Student: A tyrosine on a strand stands out in this site, with a loop of aromatic residues on one side and a lysine-rich loop nearby. It belongs to a pyridine nucleotide-disulphide oxidoreductase dimerisation domain-containing protein from Alphaproteobacteria.

The target sequence is MRKKKKFNYYNIPTAVFSYPNYAFVGFSEHEAKKKFTQVEVFKSTFTPLKYSMSKIKSKVFIKLIVSGKQQKIRGIHYIGENAAEIIQGFSVAVVNGLTKKQLDRTLGIHPTSAEEIVTLKNKQY

The starting minibinder, 75 residues long, is MSLAEFARRFRRSRRYRALRRQFAANPRLREGARDLYDTLGPAELRRLARAFKDEGGDLAMAENLIFVIDFIREQ

Predicted structure:
Amino acid sequence: MRKKKKFNYYNIPTAVFSYPNYAFVGFSEHEAKKKFTQVEVFKSTFTPLKYSMSKIKSKVFIKLIVSGKQQKIRGIHYIGENAAEIIQGFSVAVVNGLTKKQLDRTLGIHPTSAEEIVTLKNKQY
Amino acid sequence: MSLAEFARRFRRSRRYRALRRQFAANPRLREGARDLYDTLGPAELRRLARAFKDEGGDLAMAENLIFVIDFIREQ
């Protein structure tokens, strides 16, 4: 009889601060580069649309980490309003082994800050 | 108020002490902070903290970014 592989520690979605405006699921960039080959990082910093016509300069930062030829998603990091709620939703993609191609085919809900995760096109700016 | 004075007040606060306890107890929080610091660097983190303090009206985020800088530099 064979025992099943245990809980994947890296799939635990995590809110980084007491007010949940930084959250991530999966690997950090450092962890991913130690474990996987062909690691690529996609990043974006932007002002949410709801603040675009105001003096409020709230920012969102998103980092997506993929590995291998298939660009399997290894980590998603989010700074900004609602980060924990957004990462909770996207953790399903990381846990289930989505690829960047599959992520990119997902239609975003416009206008949301979270839609940027499915529209990231630029690598490592 | 300057970012330096804001940071000095924050460092004496109950919130600063709570963050230190949380990070001491949770290696995933420490990894997140390290990753953020390595990605943006202290200059950009400071610029964002100033922006949140002065322009964004999100003092907690400004504090969080200051904490990341302090915590990682002490490692």
């Amino acid at each position: 009889m064979r025992k099943k592989k245990k809980f994947n520690y890296y799939n635990i979605p995590t809110a980084v601060f007491s007010y949940p405006n930084y959250a991530f699921v999966g690997f950090s960039e450092h962890e991913a580069k130690k474990k996987f080959t062909q690691v690529e990082v996609f990043k974006s910093t932007f002002t949410p649309l709801k603040y675009s016509m105001s003096k409020i300069k709230s920012k969102v930062f998103i980092k997506l980490i993929v590995s291998g030829k298939q660009q399997k998603i290894r980590g998603i990091h989010y700074i900004g309003e609602n980060a924990a709620e957004i990462i909770q939703g996207f953790s399903v993609a990381v846990v289930n082994g989505l690829t960047k191609k599959q992520l990119d085919r997902t239609l975003g809900i416009h206008p949301t800050s979270a839609e940027e995760i499915v529209t990231l096109k630029n690598k490592q700016y | 108020m300057s970012l330096a004075e804001f940071a000095r007040r924050f460092r004496r606060s109950r919130r600063y002490r709570a963050l230190r306890r949380q990070f001491a107890a949770n290696p995933r929080l420490r990894e997140g902070a390290r990753d953020l610091y390595d990605t943006l660097g202290p200059a950009e983190l400071r610029r964002l903290a100033r922006a949140f303090k002065d322009e964004g009206g999100d003092l907690a985020m400004a504090e969080n970014l200051i904490f990341v800088i302090d915590f990682i530099r002490e490692q």

Tutor: Every structure and outcome here is a computed prediction, and none comes from an experiment. Each variant is compared with the incumbent, the best design up to that point.

Student: What does Arg12→Ala do? This arginine, in the binder's first helix, makes no lasting contact with the target.

Tutor: Predicted affinity is essentially unchanged. Alanine makes no contact either, so the position probably contributes little. The starting design stays.

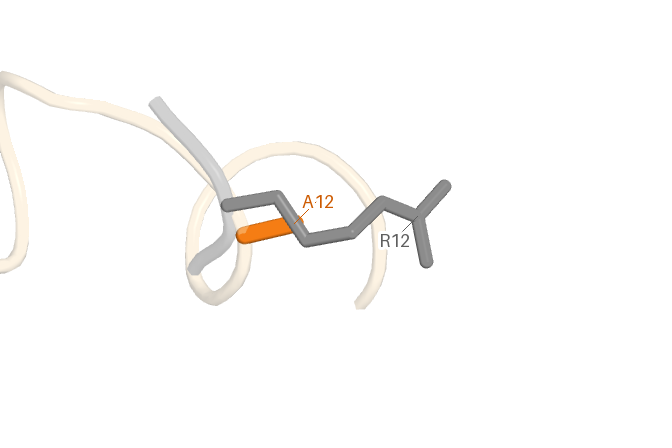
Arg12→Ala, with the old side chain gray and the new one orange; target residues, blue in these close-ups, are too distant to appear. Dashes in these pictures mark polar contacts in a single prediction; a bond that most other predictions lack is treated as absent in the text.

Student: And Thr39→Ser, in helix 3? The threonine rests against the target's Phe61 and hydrogen-bonds to its Lys63.

Tutor: The two are level by the score. Serine keeps both contacts, so the methyl group seems dispensable in this setting. The incumbent stands.

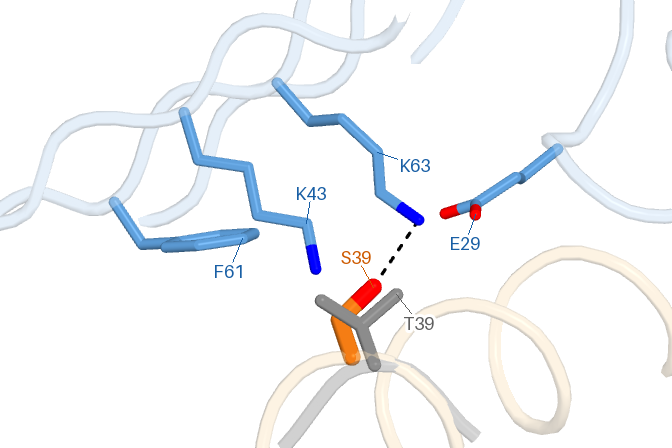
Thr39→Ser with the target's Glu29, Lys43, Phe61 and Lys63.

Student: In helix 5, Asn64 lies against the target's Phe17 and hydrogen-bonds to its Asn21. What about Asn64→Phe?

Tutor: Predicted affinity rises sharply, and this becomes the incumbent. The phenylalanine contacts the target's Val16 and Tyr22, while the binder's Phe23 and Val68 leave target Phe17. Burying a ring against nonpolar surface probably outweighs the lost hydrogen bond.

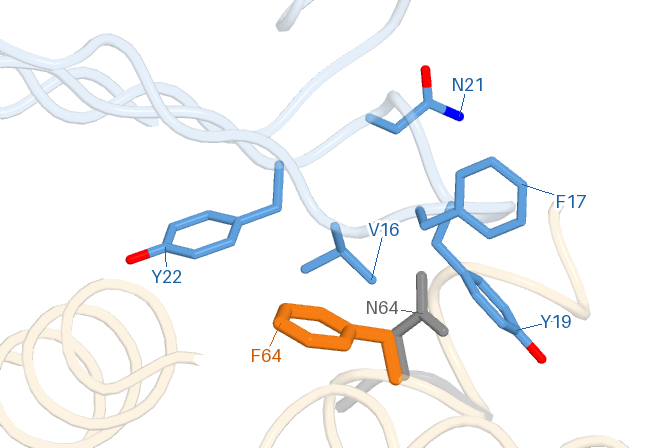
Asn64→Phe among the target's Val16, Phe17, Tyr19, Asn21 and Tyr22.

Student: How does Glu55→Asp fare? This helix 4 glutamate shares a backbone hydrogen bond with the target's Lys57.

Tutor: It is predicted to bind about as well, and is not adopted. The bond survives, as one might expect of a contact that uses neither side chain.

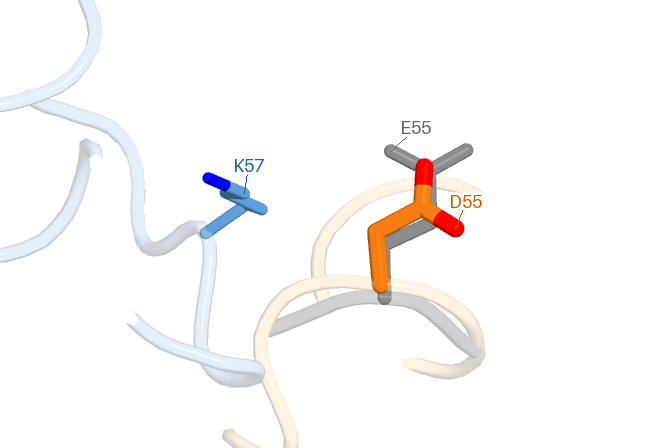
Glu55→Asp beside the target's Lys57.

Student: The binder's Glu31, in helix 3, hydrogen-bonds to target Ser28 and presses against both it and the target's own Glu31, a like charge. What happens with Glu31→Asn?

Tutor: That variant is far inferior by the score. Asparagine holds no stable contact, and the binder's Arg28 loses its hold on target Phe24 and the Gly26 backbone. A shorter, neutral side chain apparently cannot anchor this stretch.

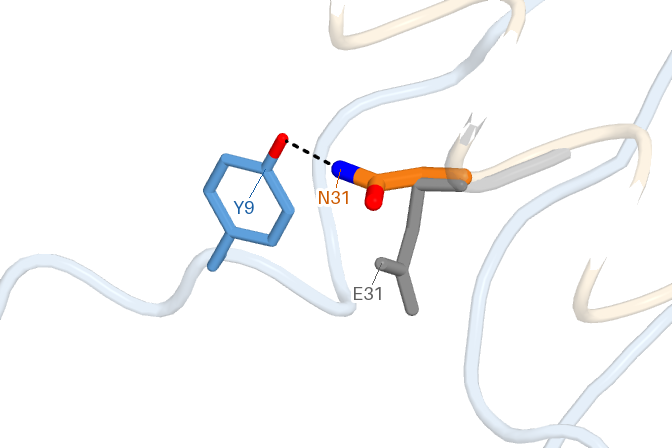
Glu31→Asn with the target's Tyr9, the old binder overlaid on the new pose.

Student: Met61 sits in a binder loop, against the target's Asn21 and Ile79. What of Met61→Ser?

Tutor: It is predicted to bind better and takes over as incumbent, keeping Phe64. Serine only grazes target Tyr19 and Pro20, but other binder residues gain: Leu36 meets target Tyr22, Phe52 meets Pro20, and Glu55 forms a salt bridge with Lys59. Some contacts from helix 2 go. Removing bulk may let the binder settle differently.

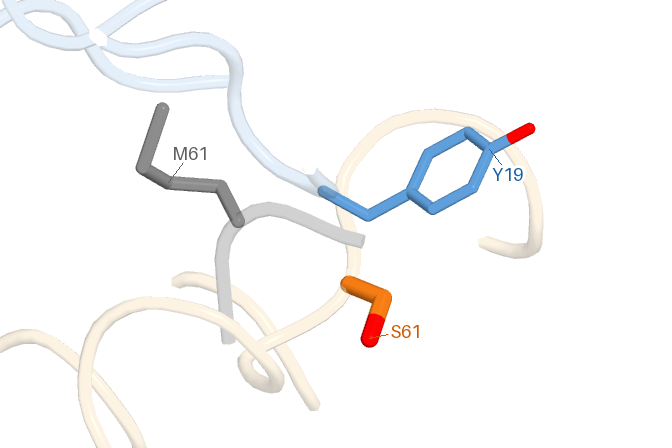
Met61→Ser near the target's Tyr19, the old binder overlaid on the new pose.

Student: And Glu31→Gln? The binder's glutamate still touches target Ser28 and Glu31.

Tutor: Predicted affinity falls steeply. Glutamine keeps the hydrogen bond and the packing, yet the salt bridge from binder Arg28 to target Glu31 disappears. The negative charge seems to matter despite its acidic neighbour, perhaps by helping to organise the nearby charged groups.

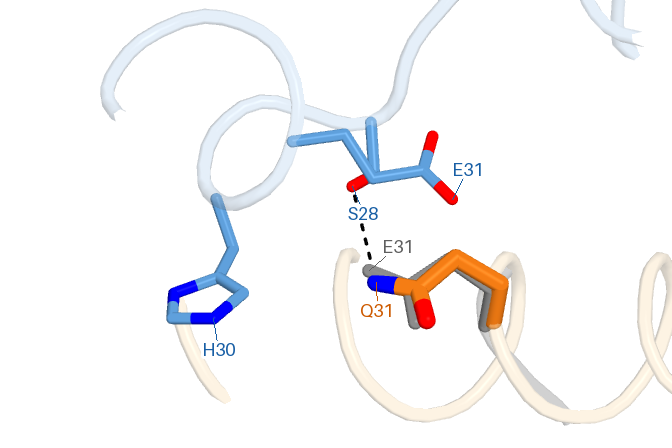
Glu31→Gln with the target's Ser28, His30 and Glu31.

Student: What does Thr39→Ser do in this incumbent, where the threonine both hydrogen-bonds to and leans on target Lys63?

Tutor: This time it is inferior by the score. Serine retains the hydrogen bond without the packing, and binder Glu55 loses its bonds to target Lys57 and Lys59. The methyl group's value seems to depend on the pose, so a harmless substitution need not stay harmless.

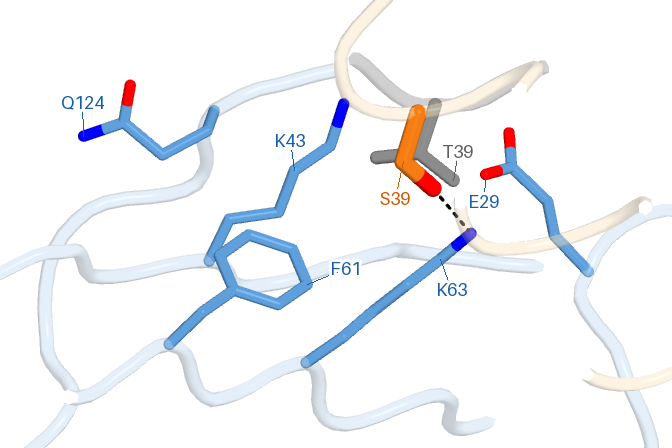
Thr39→Ser with target residues including Glu29, Phe61 and Lys63.

Student: Gly32, in helix 3, hydrogen-bonds through its backbone to target Tyr22. How about Gly32→Asn?

Tutor: The variant is predicted to bind worse. Asparagine bonds to Tyr22 and touches target Phe24, but binder Arg28, Leu29 and Glu31 each give up some packing. A side chain here probably crowds a helix that glycine lets lie close.

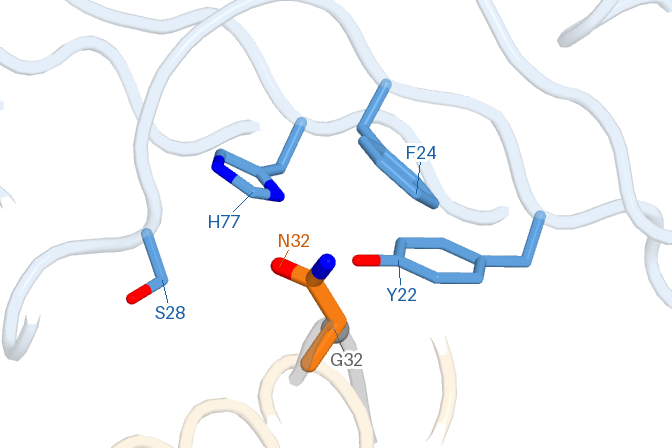
Gly32→Asn with the target's Tyr22, Phe24, Ser28 and His77.

Student: Further along that helix, Leu40 rests on target Phe61. What follows from Leu40→Pro?

Tutor: Predicted affinity falls. Proline still reaches Phe61, but binder Thr39 loses its hydrogen bond to target Lys63, and helix 4 sheds contacts too. Proline has no backbone NH to donate, so it may distort the helix.

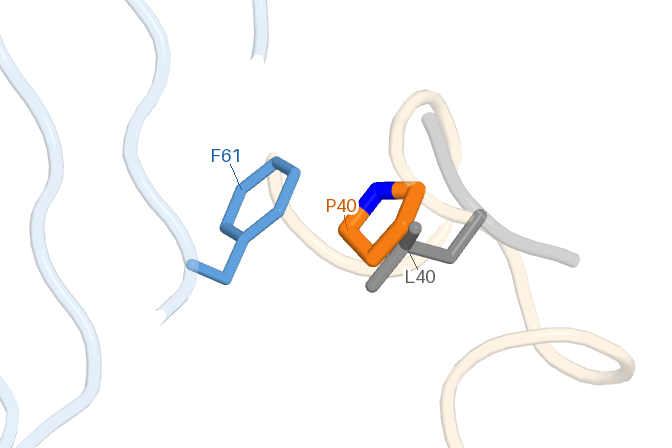
Leu40→Pro beside the target's Phe61.

Student: And Leu65→Ala, in helix 5? The leucine only brushes target Ile79.

Tutor: It is inferior by the score. Alanine has no lasting contact, and binder Asp35 and Thr39 stop packing against target His77 and Lys63. So light a contact hardly explains the result; the leucine may support the binder's own helices.

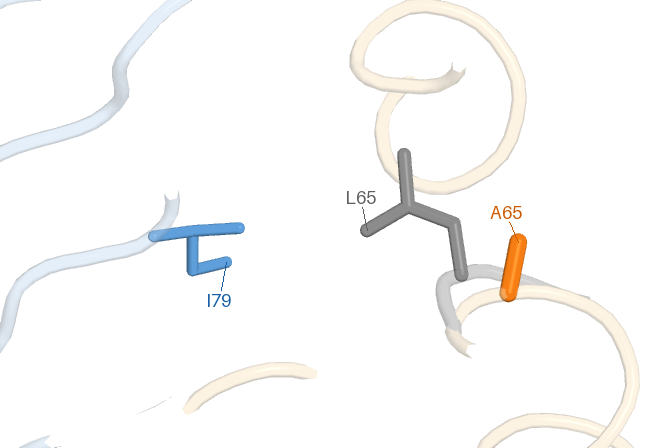
Leu65→Ala near the target's Ile79.

Student: Phe52, in helix 4, lies against the target's Pro20 and Lys59. What does Phe52→Ala give?

Tutor: A large fall in predicted affinity. Alanine reaches neither, and binder Glu55 loses its salt bridge to Lys59, as does Glu63 its backbone bond to target Tyr19. The ring probably braces the binder between these target loops.

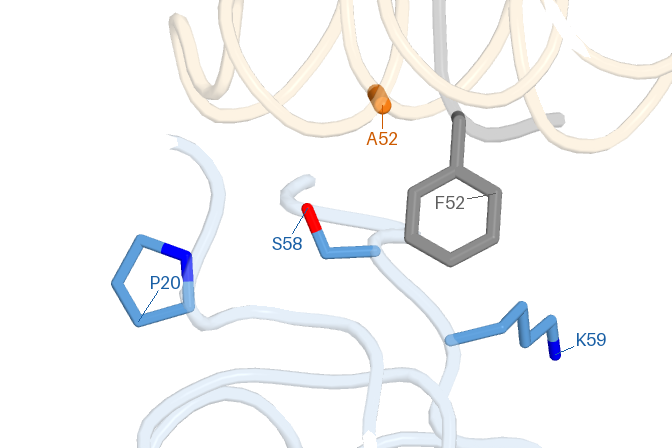
Phe52→Ala with the target's Pro20, Ser58 and Lys59.

Student: What about Glu31→Asp, at the binder position facing target Ser28 and Glu31?

Tutor: It is predicted to bind worse, though the drop is smaller than with either amide. Aspartate stays near the like charge without bonding to Ser28, and binder Arg28 loses its salt bridge. Together these variants suggest that both charge and reach count, although the contacts don't fully explain why an acid suits this spot.

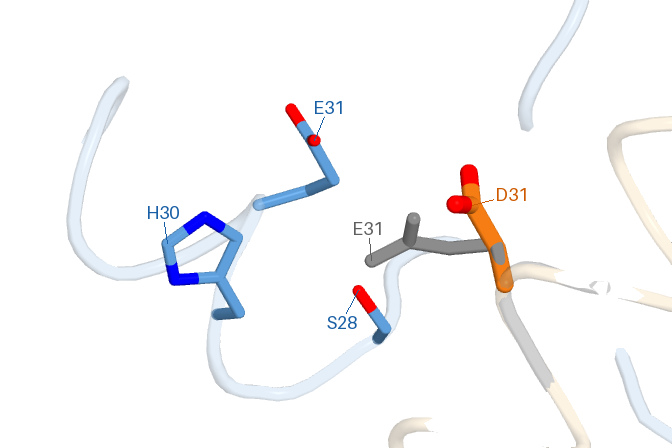
Glu31→Asp with the target's Ser28, His30 and Glu31.

Student: And Phe52→Leu, replacing the ring that touches target Pro20 and Lys59?

Tutor: Predicted affinity falls, less severely than with alanine. Leucine keeps Lys59 but misses Pro20, and the same bonds from binder Glu55 and Glu63 are lost. A smaller hydrophobic group seems to do only part of the ring's job.

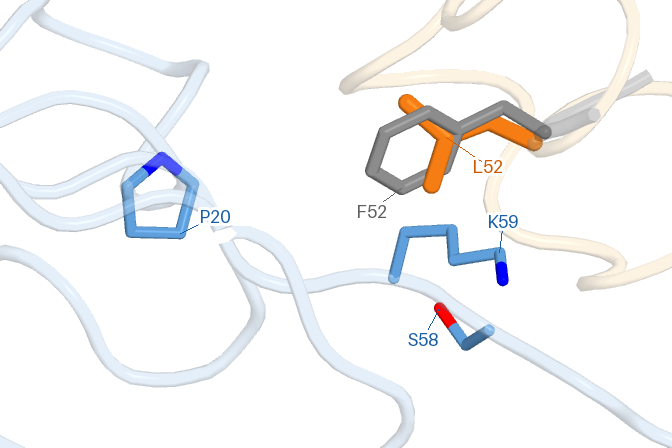
Phe52→Leu with the target's Pro20, Ser58 and Lys59.

Student: Leu36, in helix 3, nestles against target Tyr22, Phe61 and Ile79. How does Leu36→Val compare?

Tutor: The score barely distinguishes them, so leucine stays. Valine keeps Tyr22 and Ile79, while binder Thr39 picks up Phe61 and Phe64 picks up Ile79. Neighbours apparently compensate for the smaller side chain.

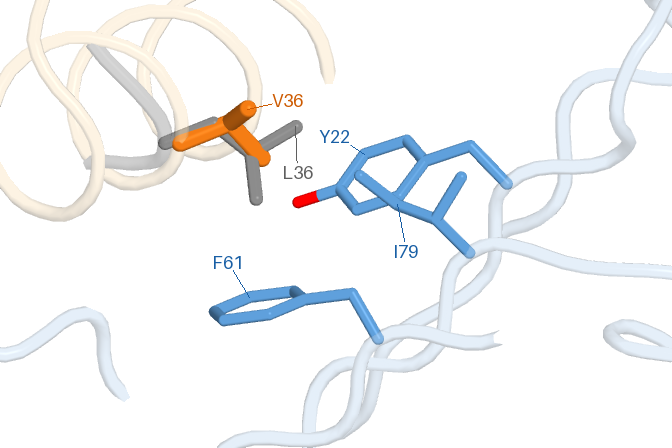
Leu36→Val with the target's Tyr22, Phe61 and Ile79.

Student: What about Leu19→Val, in helix 2, where the leucine just skims target Val16 and Ser18?

Tutor: That one is predicted to bind worse. Valine makes no persistent contact, and binder Gly32 loses its bond to target Tyr22. The cause is unclear, though valine's poorer fit to helices could contribute.

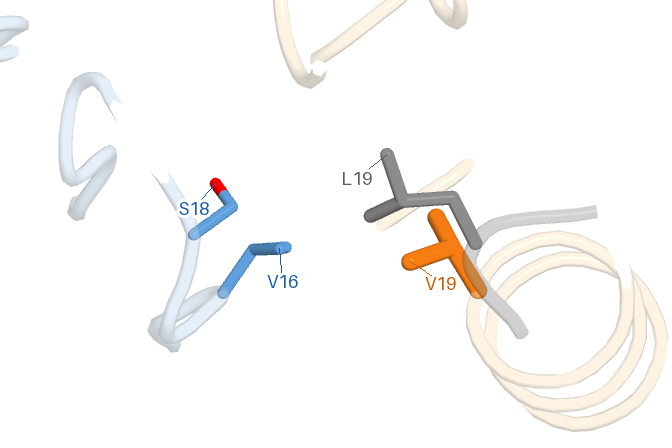
Leu19→Val near the target's Val16 and Ser18.

Student: Binder Glu55 now packs against target Lys57, bonds to its backbone and forms a salt bridge with Lys59. What does Glu55→Asp do here?

Tutor: Predicted affinity holds steady, and the incumbent remains. Aspartate gives up the salt bridge, but lies along target Ile56, Lys57 and Ser58 and hydrogen-bonds to the latter two. This loop seems to accommodate either acid.

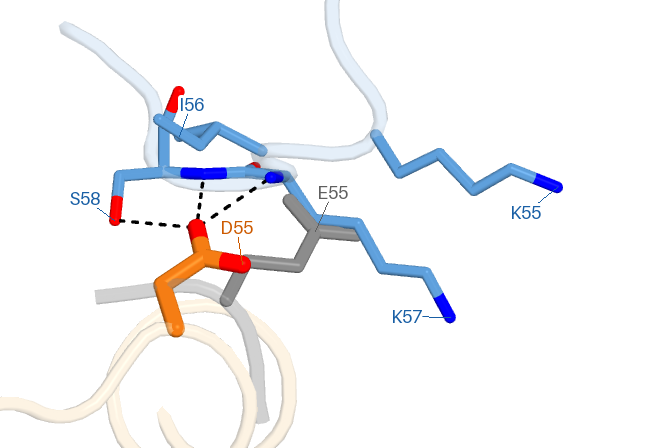
Glu55→Asp with the target's Lys55, Ile56, Lys57 and Ser58, the old binder overlaid on the new pose.

Student: Binder Phe64 now sits against target Ser18 and Tyr22, with a backbone bond to Tyr19. What happens with Phe64→Ile?

Tutor: It is far inferior by the score. Isoleucine keeps those contacts and adds target Pro20, though binder Leu36 leaves Tyr22 and Asp35 leaves His77. Contacts alone don't account for so large a drop; a flat ring may fit where a branched chain cannot.

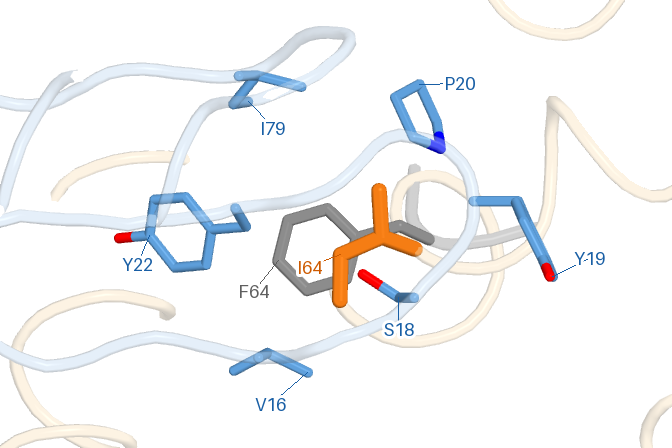
Phe64→Ile with target residues including Ser18, Tyr19, Pro20 and Tyr22.

Student: And Phe64→Ala, at that same position against target Ser18 and Tyr22?

Tutor: It is predicted to bind much worse. Alanine scarcely reaches target Tyr19, binder Glu63 loses its backbone bond there, and Phe52 leaves target Pro20. With asparagine and isoleucine also well behind, the aromatic ring looks important.

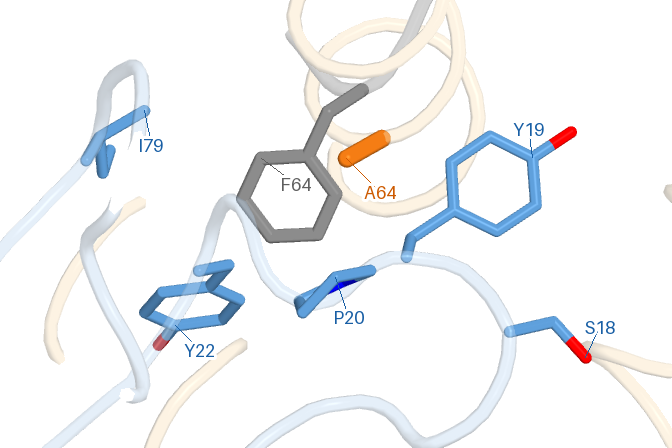
Phe64→Ala with the target's Ser18, Tyr19, Pro20, Tyr22 and Ile79.

Student: Which design comes out best overall?

Tutor: The one carrying Met61→Ser + Asn64→Phe. It is far superior to the start by the score, and its interface is predicted with confidence.

Its sequence is MSLAEFARRFRRSRRYRALRRQFAANPRLREGARDLYDTLGPAELRRLARAFKDEGGDLASAEFLIFVIDFIREQ

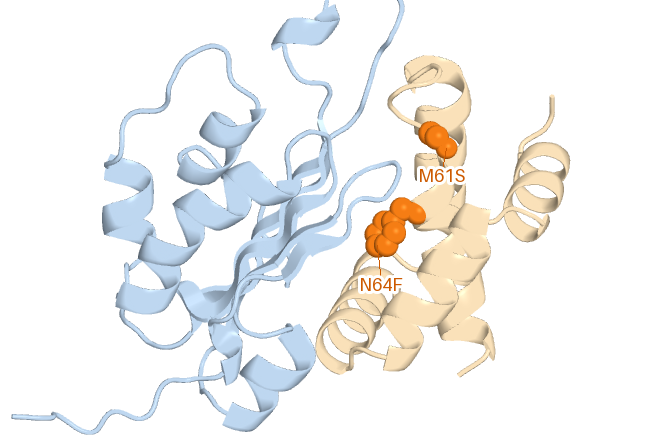
The final complex, with the target pale blue, the binder pale orange and the side chains that differ from the start as orange spheres.

Student: So what does this target want from a binder?

Tutor: The predictions favor aromatic rings at binder position 64, against target Ser18 and Tyr22, and at 52, against Pro20 and Lys59, with a small residue such as serine at 61. Along helix 3 they favor glutamate at 31 facing target Ser28, glycine at 32 beside Tyr22, leucine or valine at 36, threonine at 39 and leucine at 40. Binder Arg28 and Asp35 form salt bridges with target Glu31 and Lys63, though neither is varied here. Either acid serves at 55.

They disfavor replacing either ring with an aliphatic group, shortening or neutralising the binder's Glu31, crowding position 32, putting proline at 40, and trimming Leu19 or Leu65, however lightly those leucines touch the target.